# Redesigning a minibinder for a bacterial TGS domain-containing protein

The target was a bacterial TGS domain-containing protein.

Target sequence: MIKAIYSLLNLETFITAGEMEVKAWTYRKGWKAPQCAGVIHTDFEKGFIRAEVIKYEDYIKYGSEAAVREAGKLGVEGKEYVVQDGDIMHFRFNV

Starting binder sequence: DHERREIERVLSRAARRLERMPRVRGSRRGRRLIRATRSLASAIARGASAEELIGAAREVLRRAERAKGVDTVVNISLAYYAFRLIRLAQ

Predicted structure:
């Protein structure tokens, strides 16, 4: 019980958004970008190059990825980036 | 239950936004997303059981994740809040 409740409190959400689909992913609080890429596919952690990150509020405010980029709010983050709840992520990786 | 009321307000607002978009309103995928969104908002407002809320939230999530050609901002918002409600209801 206590352990299960504690585990649920440490679960957070990142989002991937593309032309074909929007997807919400569960990750553990404190995880870094390569670990979160690995949630999508196990090969993506090892092949991680970088993450493009948009804050949830910025995406809602500006209305599109293009508008966020034009406003200078699209972040480019490396392997040490700690993913935050609600982050909209685009991972670049070697396959 | 302040958080559930906030989610209900977000869902209702999202449904109204989708309903005002002719491309969404005129497509089967868009209408199904609107209906799922409205259904979840109603379930929250009625104080439905956790089981009913989880089921309705999963329907919203499924529809929002696969709704090609629907407003991406709305889909992001719906996916995030539906997923969050599932966690809260468990």
């Amino acid at each position: 019980m206590i352990k299960a409740i504690y585990s649920l409190l440490n679960l957070e959400t990142f989002i991937t958004a593309g032309e074909m689909e929007v997807k919400a992913w569960t990750y553990r609080k404190g995880w870094k970008a390569p670990q979160c890429a690995g949630v999508i596919h196990t090969d993506f952690e090892k092949g991680f190059i970088r993450a493009e990150v948009i804050k949830y509020e910025d995406y809602i405010k500006y209305g599109s990825e293009a508008a966020v980029r034009e406003a200078g709010k699209l972040g480019v983050e490396g392997k040490e980036y700690v993913v935050q709840d609600g982050d909209i992520m685009h991972f670049r990786f070697n396959v | 239950d302040h958080e559930r009321r906030e989610i209900e307000r977000v869902l209702s607002r999202a449904a109204r936004r989708l309903e005002r978009m002719p491309r969404v309103r005129g497509s089967r995928r868009g209408r199904r997303l609107i209906r799922a969104t409205r259904s979840l908002a109603s379930a929250i407002a009625r104080g439905a059981s956790a089981e009913e809320l989880i089921g309705a939230a999963r329907e919203v999530l499924r529809r929002a994740e696969r709704a090609k050609g629907v407003d991406t901002v709305v889909n992001i918002s719906l996916a995030y809040y539906a997923f969050r409600l599932i966690r809260l209801a468990q």

All structures and binding outcomes described here were predicted by computation, and none was measured.

## 1. Lys68→Met

Lys68, in a binder loop, rested against the target's Met20. Replacing it with methionine left the modelled interaction about as strong as before, so the starting design stayed. Methionine touched Met20 too, suggesting that this contact did not need a positive charge.

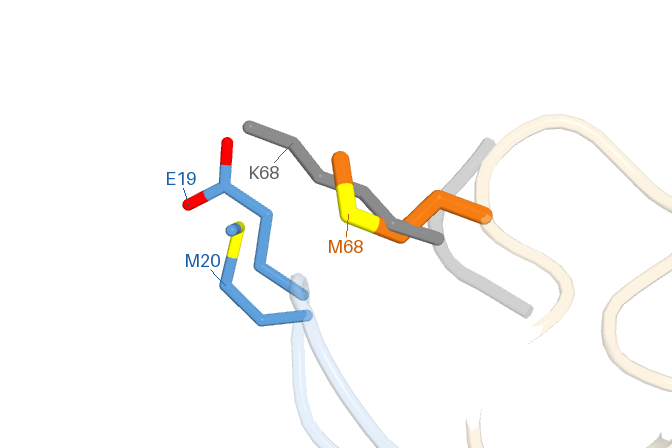
Lys68→Met beside the target's Glu19 and Met20, with the old side chain in gray, the new one in orange and target residues in blue. The close-ups each come from a single predicted structure, whose polar contacts are dashed; the text follows the consensus of the predictions, so the two can differ.

## 2. Glu65→Phe

Glu65, in binder helix 4, lay against the target's Val22 and Lys23 and hydrogen-bonded to the backbone at Val22 and Ala24. The calculation disfavored phenylalanine here, and the mutant was dropped. It could not be placed reliably on the target, perhaps because a phenyl ring cannot replace glutamate as a hydrogen-bond acceptor.

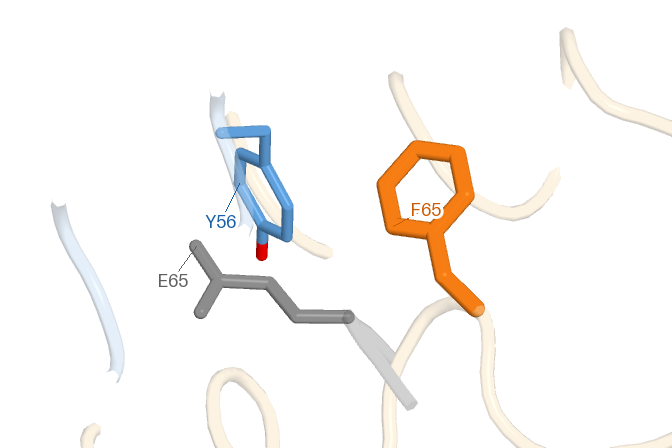
Glu65→Phe with the target's Tyr56, the old binder overlaid on the new pose.

## 3. Arg23→Ala

Arg23, in binder helix 2, had no consistent contact with the target. Trimming it to alanine was expected to leave affinity essentially unchanged, and arginine was retained. Alanine made no lasting contact either. Elsewhere, binder Tyr80 and Arg87 gained packing while binder Glu65 lost some, with no evident net effect.

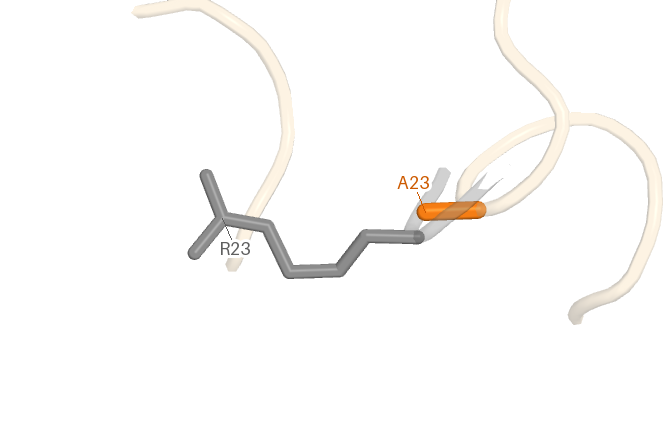
Arg23→Ala, with no target residue near enough to be drawn.

## 4. Thr72→Phe

Phenylalanine took the place of Thr72, a residue of binder helix 5 that touched the target's Tyr59. The modelled interaction got weaker, so threonine stayed. No dependable binding position emerged for the mutant, possibly because the ring needed more room than this site offered.

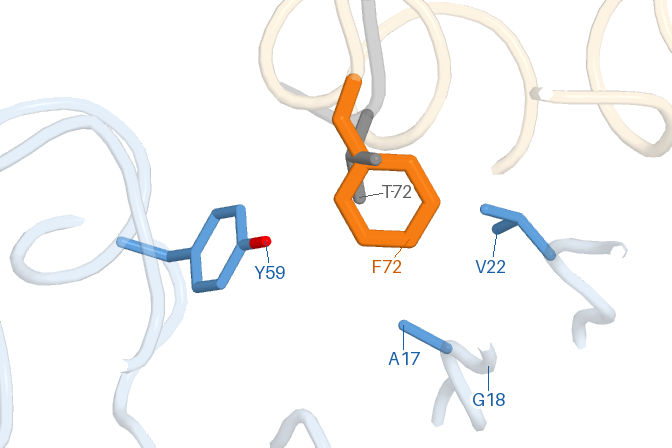
Thr72→Phe among the target's Ala17, Gly18, Val22 and Tyr59.

## 5. Asn75→Gln

Asn75, also in binder helix 5, sat against the target's Val22. Lengthening it to glutamine was expected to enhance affinity, and this mutant became the best design so far. Gln75 had the same partner. Its extra methylene may have fitted better against the nonpolar valine, although the contacts alone did not explain the gain.

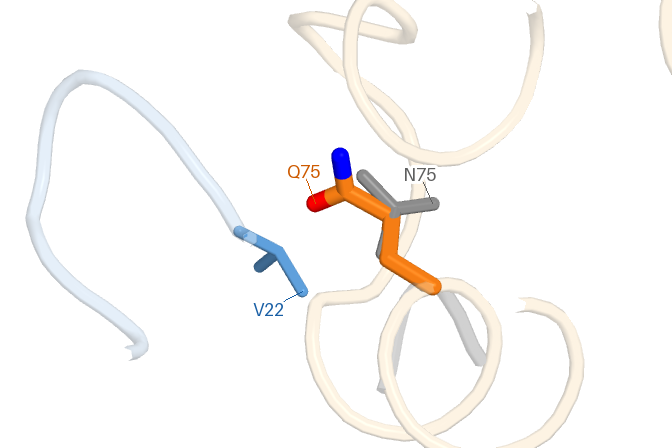
Asn75→Gln next to the target's Val22.

## 6. Val73→Tyr

The binder's Val73 nestled against Tyr59, Ile60 and Gly63, where a target helix gives way to a loop. Tyrosine was strongly disfavored by the calculation and was not kept. The mutant had no convincing docked arrangement, suggesting that a site suited to compact valine could not take a long aromatic side chain.

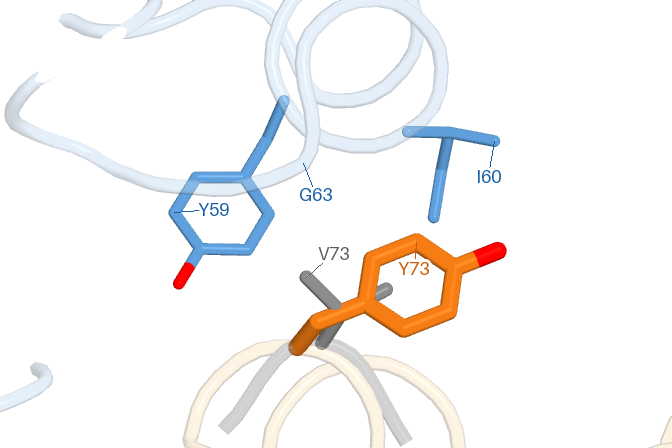
Val73→Tyr facing the target's Tyr59, Ile60 and Gly63.

## 7. Tyr81→Met

Tyr81, in binder helix 5, leaned on the target's Tyr56. With methionine there, the modelled interaction got much stronger, and the replacement was carried forward alongside Gln75. Met81 still met Tyr56, while binder Thr72 eased away from the target's Tyr59. A flexible nonpolar chain may have fitted against Tyr56 better than a rigid ring, though the contacts did not account for so large a gain.

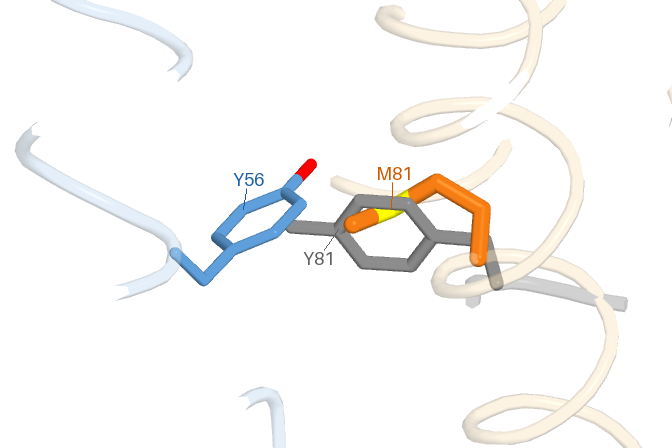
Tyr81→Met beside the target's Tyr56.

## 8. Ser77→Glu

The binder's Ser77, one helical turn from Met81, hydrogen-bonded to the target's Tyr56. The calculation favored glutamate, which joined Gln75 and Met81 in the best design so far. Glu77 gave up the hydrogen bond and lay against the target's Ile60 instead. Its longer chain probably supplied useful reach, as no salt bridge appeared to explain the result.

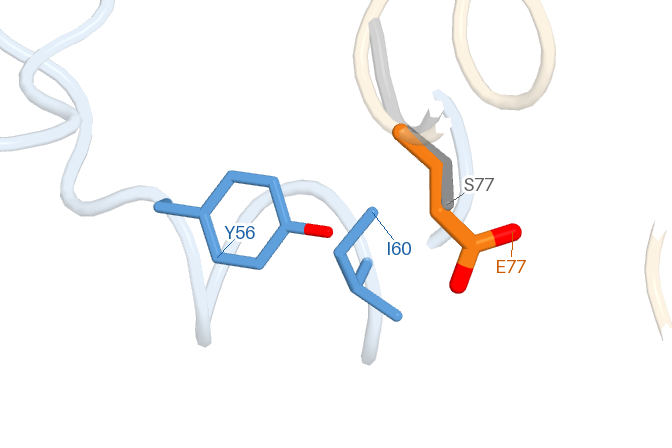
Ser77→Glu with the target's Tyr56 and Ile60.

## 9. Ile76→Trp

Ile76, in binder helix 5, occupied a hydrophobic patch formed by the target's Ile15, Ala17, Val22, Tyr56, Tyr59 and Ile88. Tryptophan was expected to reduce affinity sharply and was discarded. The binder no longer had a well-defined position, probably because the indole, although hydrophobic, was too large for the site.

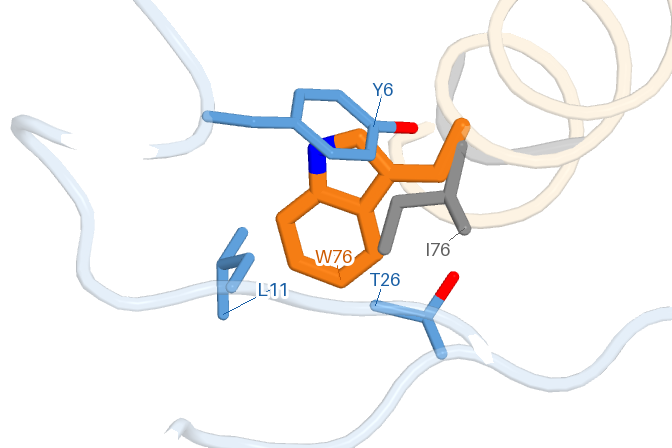
Ile76→Trp with the target's Tyr6, Leu11 and Thr26, the old binder overlaid on the new pose.

## 10. Glu77→Trp

This mutant put tryptophan in place of binder Glu77, which touched the target's Ile60. The modelled interaction weakened, and glutamate stayed. Trp77 contacted Ile60 and both packed against and hydrogen-bonded to the target's Tyr56, and other packing appeared elsewhere. However, binder Val73 lost Ile60, and binder Glu65 lost the target's Lys23 and Ala24. Accommodating the ring may have shifted the binder out of a better fit.

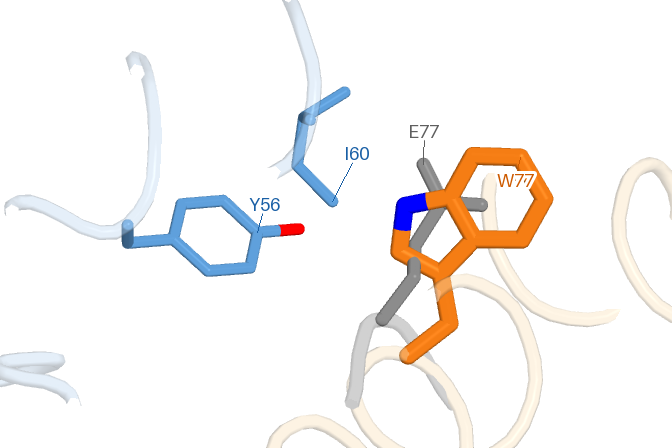
Glu77→Trp near the target's Tyr56 and Ile60.

## 11. Thr72→Leu

In the best design so far, Thr72 only grazed the target's Ala17, Val22 and Tyr59. The calculation heavily disfavored leucine, so threonine was kept. Leu72 did settle against Ala17 and Val22, and its contacts gave no clear reason for the loss. Together with the phenylalanine mutant, it suggested a preference for something small or polar here.

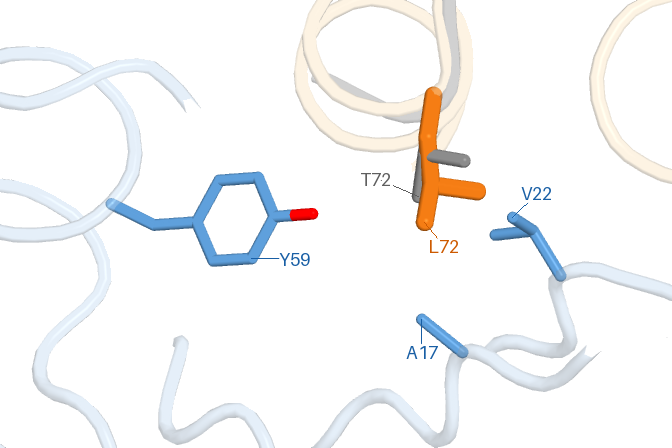
Thr72→Leu among the target's Ala17, Val22 and Tyr59.

## 12. Glu77→Tyr

Binder Glu77, still resting on the target's Ile60, was exchanged for tyrosine. This was expected to reduce affinity greatly, and the mutant was set aside. Its placement on the target was uncertain. As with tryptophan, a rigid ring may have fitted poorly where flexible glutamate had lain.

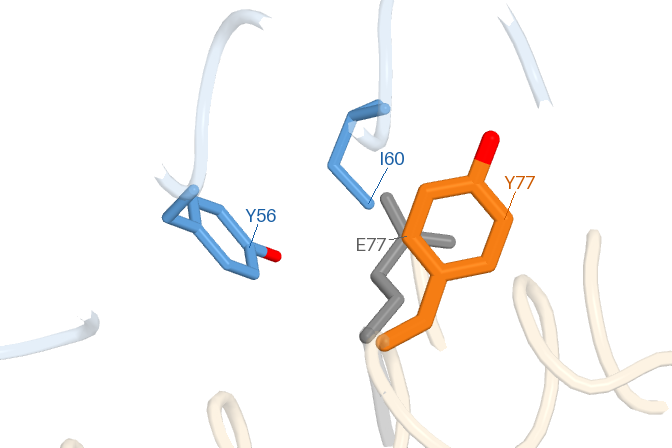
Glu77→Tyr alongside the target's Tyr56 and Ile60.

## 13. Ile76→Lys

Lysine replaced binder Ile76 in the hydrophobic patch around the target's Ile15, Val22 and Tyr59. The modelled interaction became far weaker, so isoleucine remained. The prediction gave no trustworthy complex, plausibly because burying a charge among nonpolar side chains is costly.

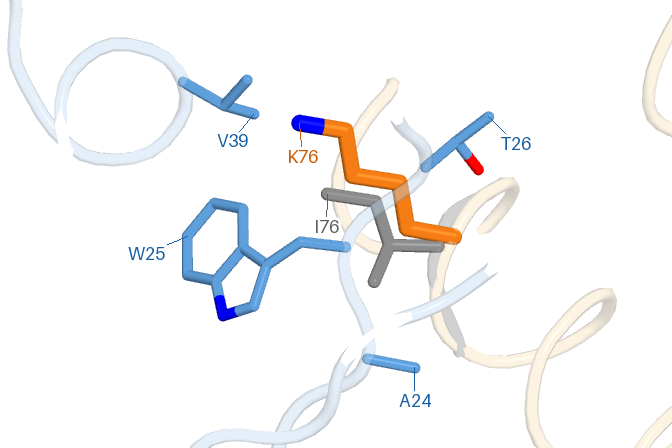
Ile76→Lys with the target's Ala24, Trp25, Thr26 and Val39, the old binder overlaid on the new pose.

## 14. Phe83→Ile

Phe83, farther along binder helix 5, covered the target's strand residues Thr13 and Ala24. Isoleucine was favored by the calculation and entered the best design so far. Ile83 touched only Thr13, while binder Glu65 regained a backbone hydrogen bond to the target's Val22 that the starting design had made. A smaller side chain may have let the helix sit more comfortably against the strands.

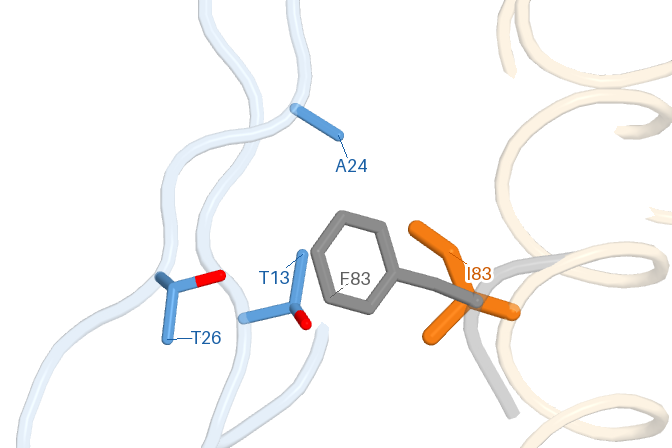
Phe83→Ile near the target's Thr13, Ala24 and Thr26.

## 15. Glu65→Arg

Arginine reversed the charge of binder Glu65, which ran along the target strand from Val22 to Ala24 and hydrogen-bonded to its backbone. The replacement was expected to reduce affinity and was not adopted. Arg65 made no persistent contact with the target. Like phenylalanine, it lacked the side-chain acceptor that the Ala24 backbone probably needed.

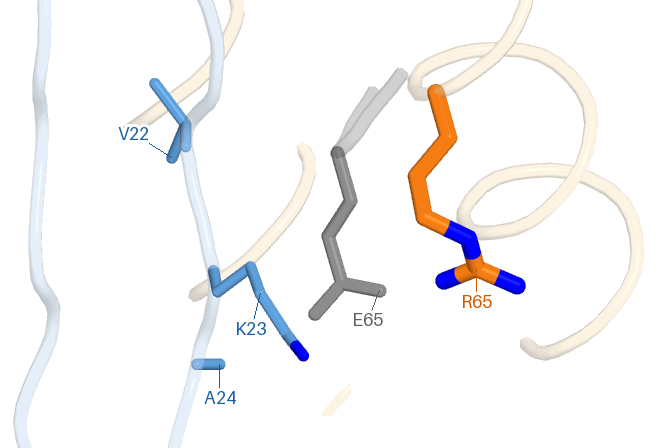
Glu65→Arg beside the target's Val22, Lys23 and Ala24.

## 16. Ile76→Gln

Binder Ile76, surrounded by target residues including Ile15, Tyr56 and Ile88, was changed to glutamine. The calculation strongly disfavored this mutant, and it was dropped. No reliable binding mode was found. Since glutamine is uncharged and near isoleucine in size, polarity or the loss of the branched shape seemed enough to upset the site.

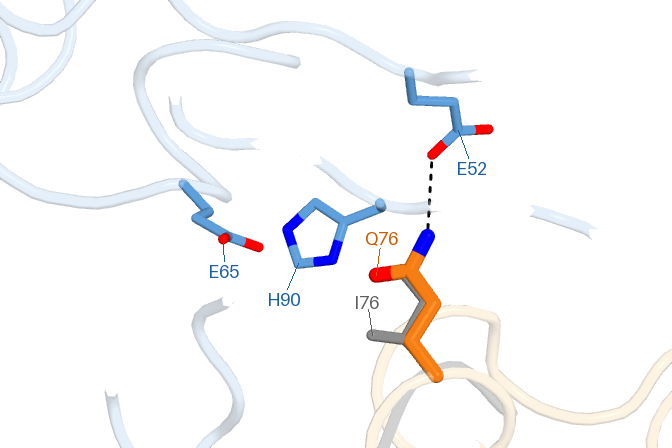
Ile76→Gln with the target's Glu52, Glu65 and His90, the old binder overlaid on the new pose.

## 17. Lys68→Arg

The binder's Lys68, lying against the target's Met20, was replaced with arginine. Predicted affinity hardly moved, so lysine stayed. Arg68 preserved the Met20 contact, although binder Glu65 lost its backbone hydrogen bond to the target's Val22. Long, flexible side chains appeared largely interchangeable at this loop position.

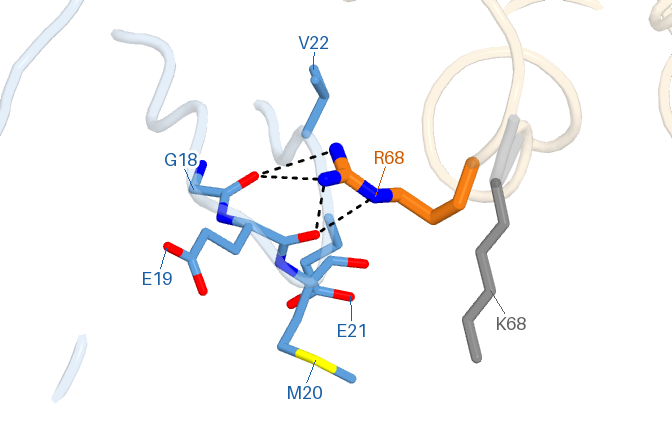
Lys68→Arg along the target's stretch from Gly18 to Val22, including Met20.

## 18. Glu77→His

Histidine was placed at binder position 77, where glutamate met the target's Ile60. The modelled interaction got weaker, and Glu77 was retained. His77 kept that contact and hydrogen-bonded to the target's Tyr56, while the backbone bond between binder Glu65 and target Val22 disappeared. Every ring tried here trailed glutamate, suggesting that flexibility or negative charge mattered more than bonding to Tyr56.

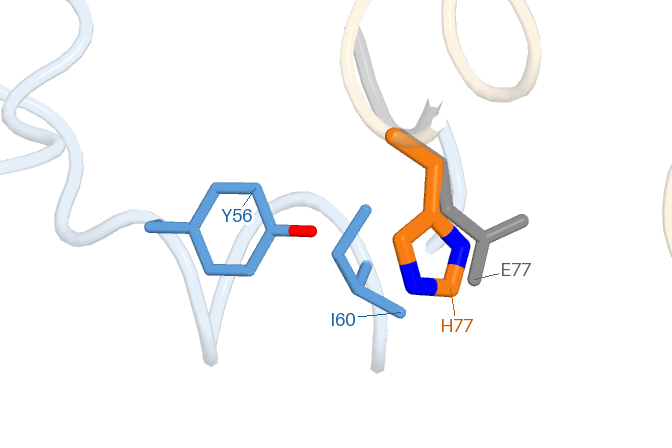
Glu77→His with the target's Tyr56 and Ile60.

## 19. Ile83→His

Binder Ile83, in contact with the target's Thr13, was changed to histidine. The calculation had no clear preference, so isoleucine stayed. His83 touched the target's Thr13, Ala24 and Thr26 and hydrogen-bonded to both threonines. Binder Tyr80 also reached Thr13, and binder Arg87 bonded to the backbone of target Leu11. The cost of stripping water from histidine may have offset these additions.

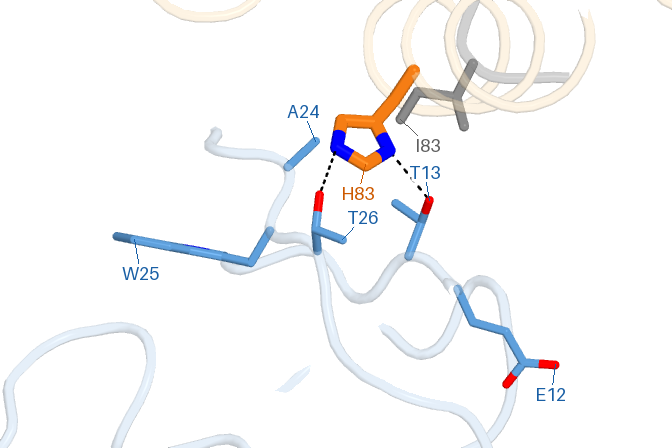
Ile83→His among the target's Glu12, Thr13, Ala24, Trp25 and Thr26.

## The resulting design

The best design overall combined Asn75→Gln, Ser77→Glu, Tyr81→Met and Phe83→Ile, all in helix 5. Its interface was predicted with confidence, and its modelled interaction was far stronger than that of the starting design.

Final binder sequence: DHERREIERVLSRAARRLERMPRVRGSRRGRRLIRATRSLASAIARGASAEELIGAAREVLRRAERAKGVDTVVQIELAYMAIRLIRLAQ

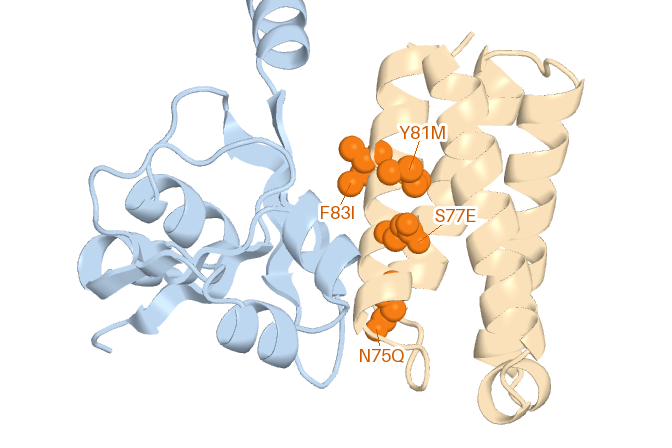
The whole final complex, with the target in pale blue, the binder in pale orange and side chains that differ from the start as orange spheres.

## What this target wants from a binder

The predictions favored a helix anchored by branched nonpolar side chains: Ile76 in the target's hydrophobic patch, and Val73 against its Tyr59, Ile60 and Gly63. Beside that helix, they preferred binder Glu65, able to accept a hydrogen bond from the target strand. Binder Tyr80 and Arg87 also made polar contacts, both with the target's Asp85, but were never replaced, so their importance remained untested.

Around this core, the calculation favored flexible side chains, with Gln75 on the target's Val22, Glu77 on its Ile60 and Met81 on its Tyr56. Binder position 83 suited residues smaller than phenylalanine, either isoleucine or histidine, while position 68 accepted lysine, methionine or arginine.

The predictions argued against bulky, charged or polar replacements for binder Ile76, larger hydrophobic residues at 72, tyrosine at 73, aromatic rings at 77, and phenylalanine or arginine at 65. Extra contacts alone were a poor guide to predicted affinity, and none of the replacements that introduced an aromatic ring was favored.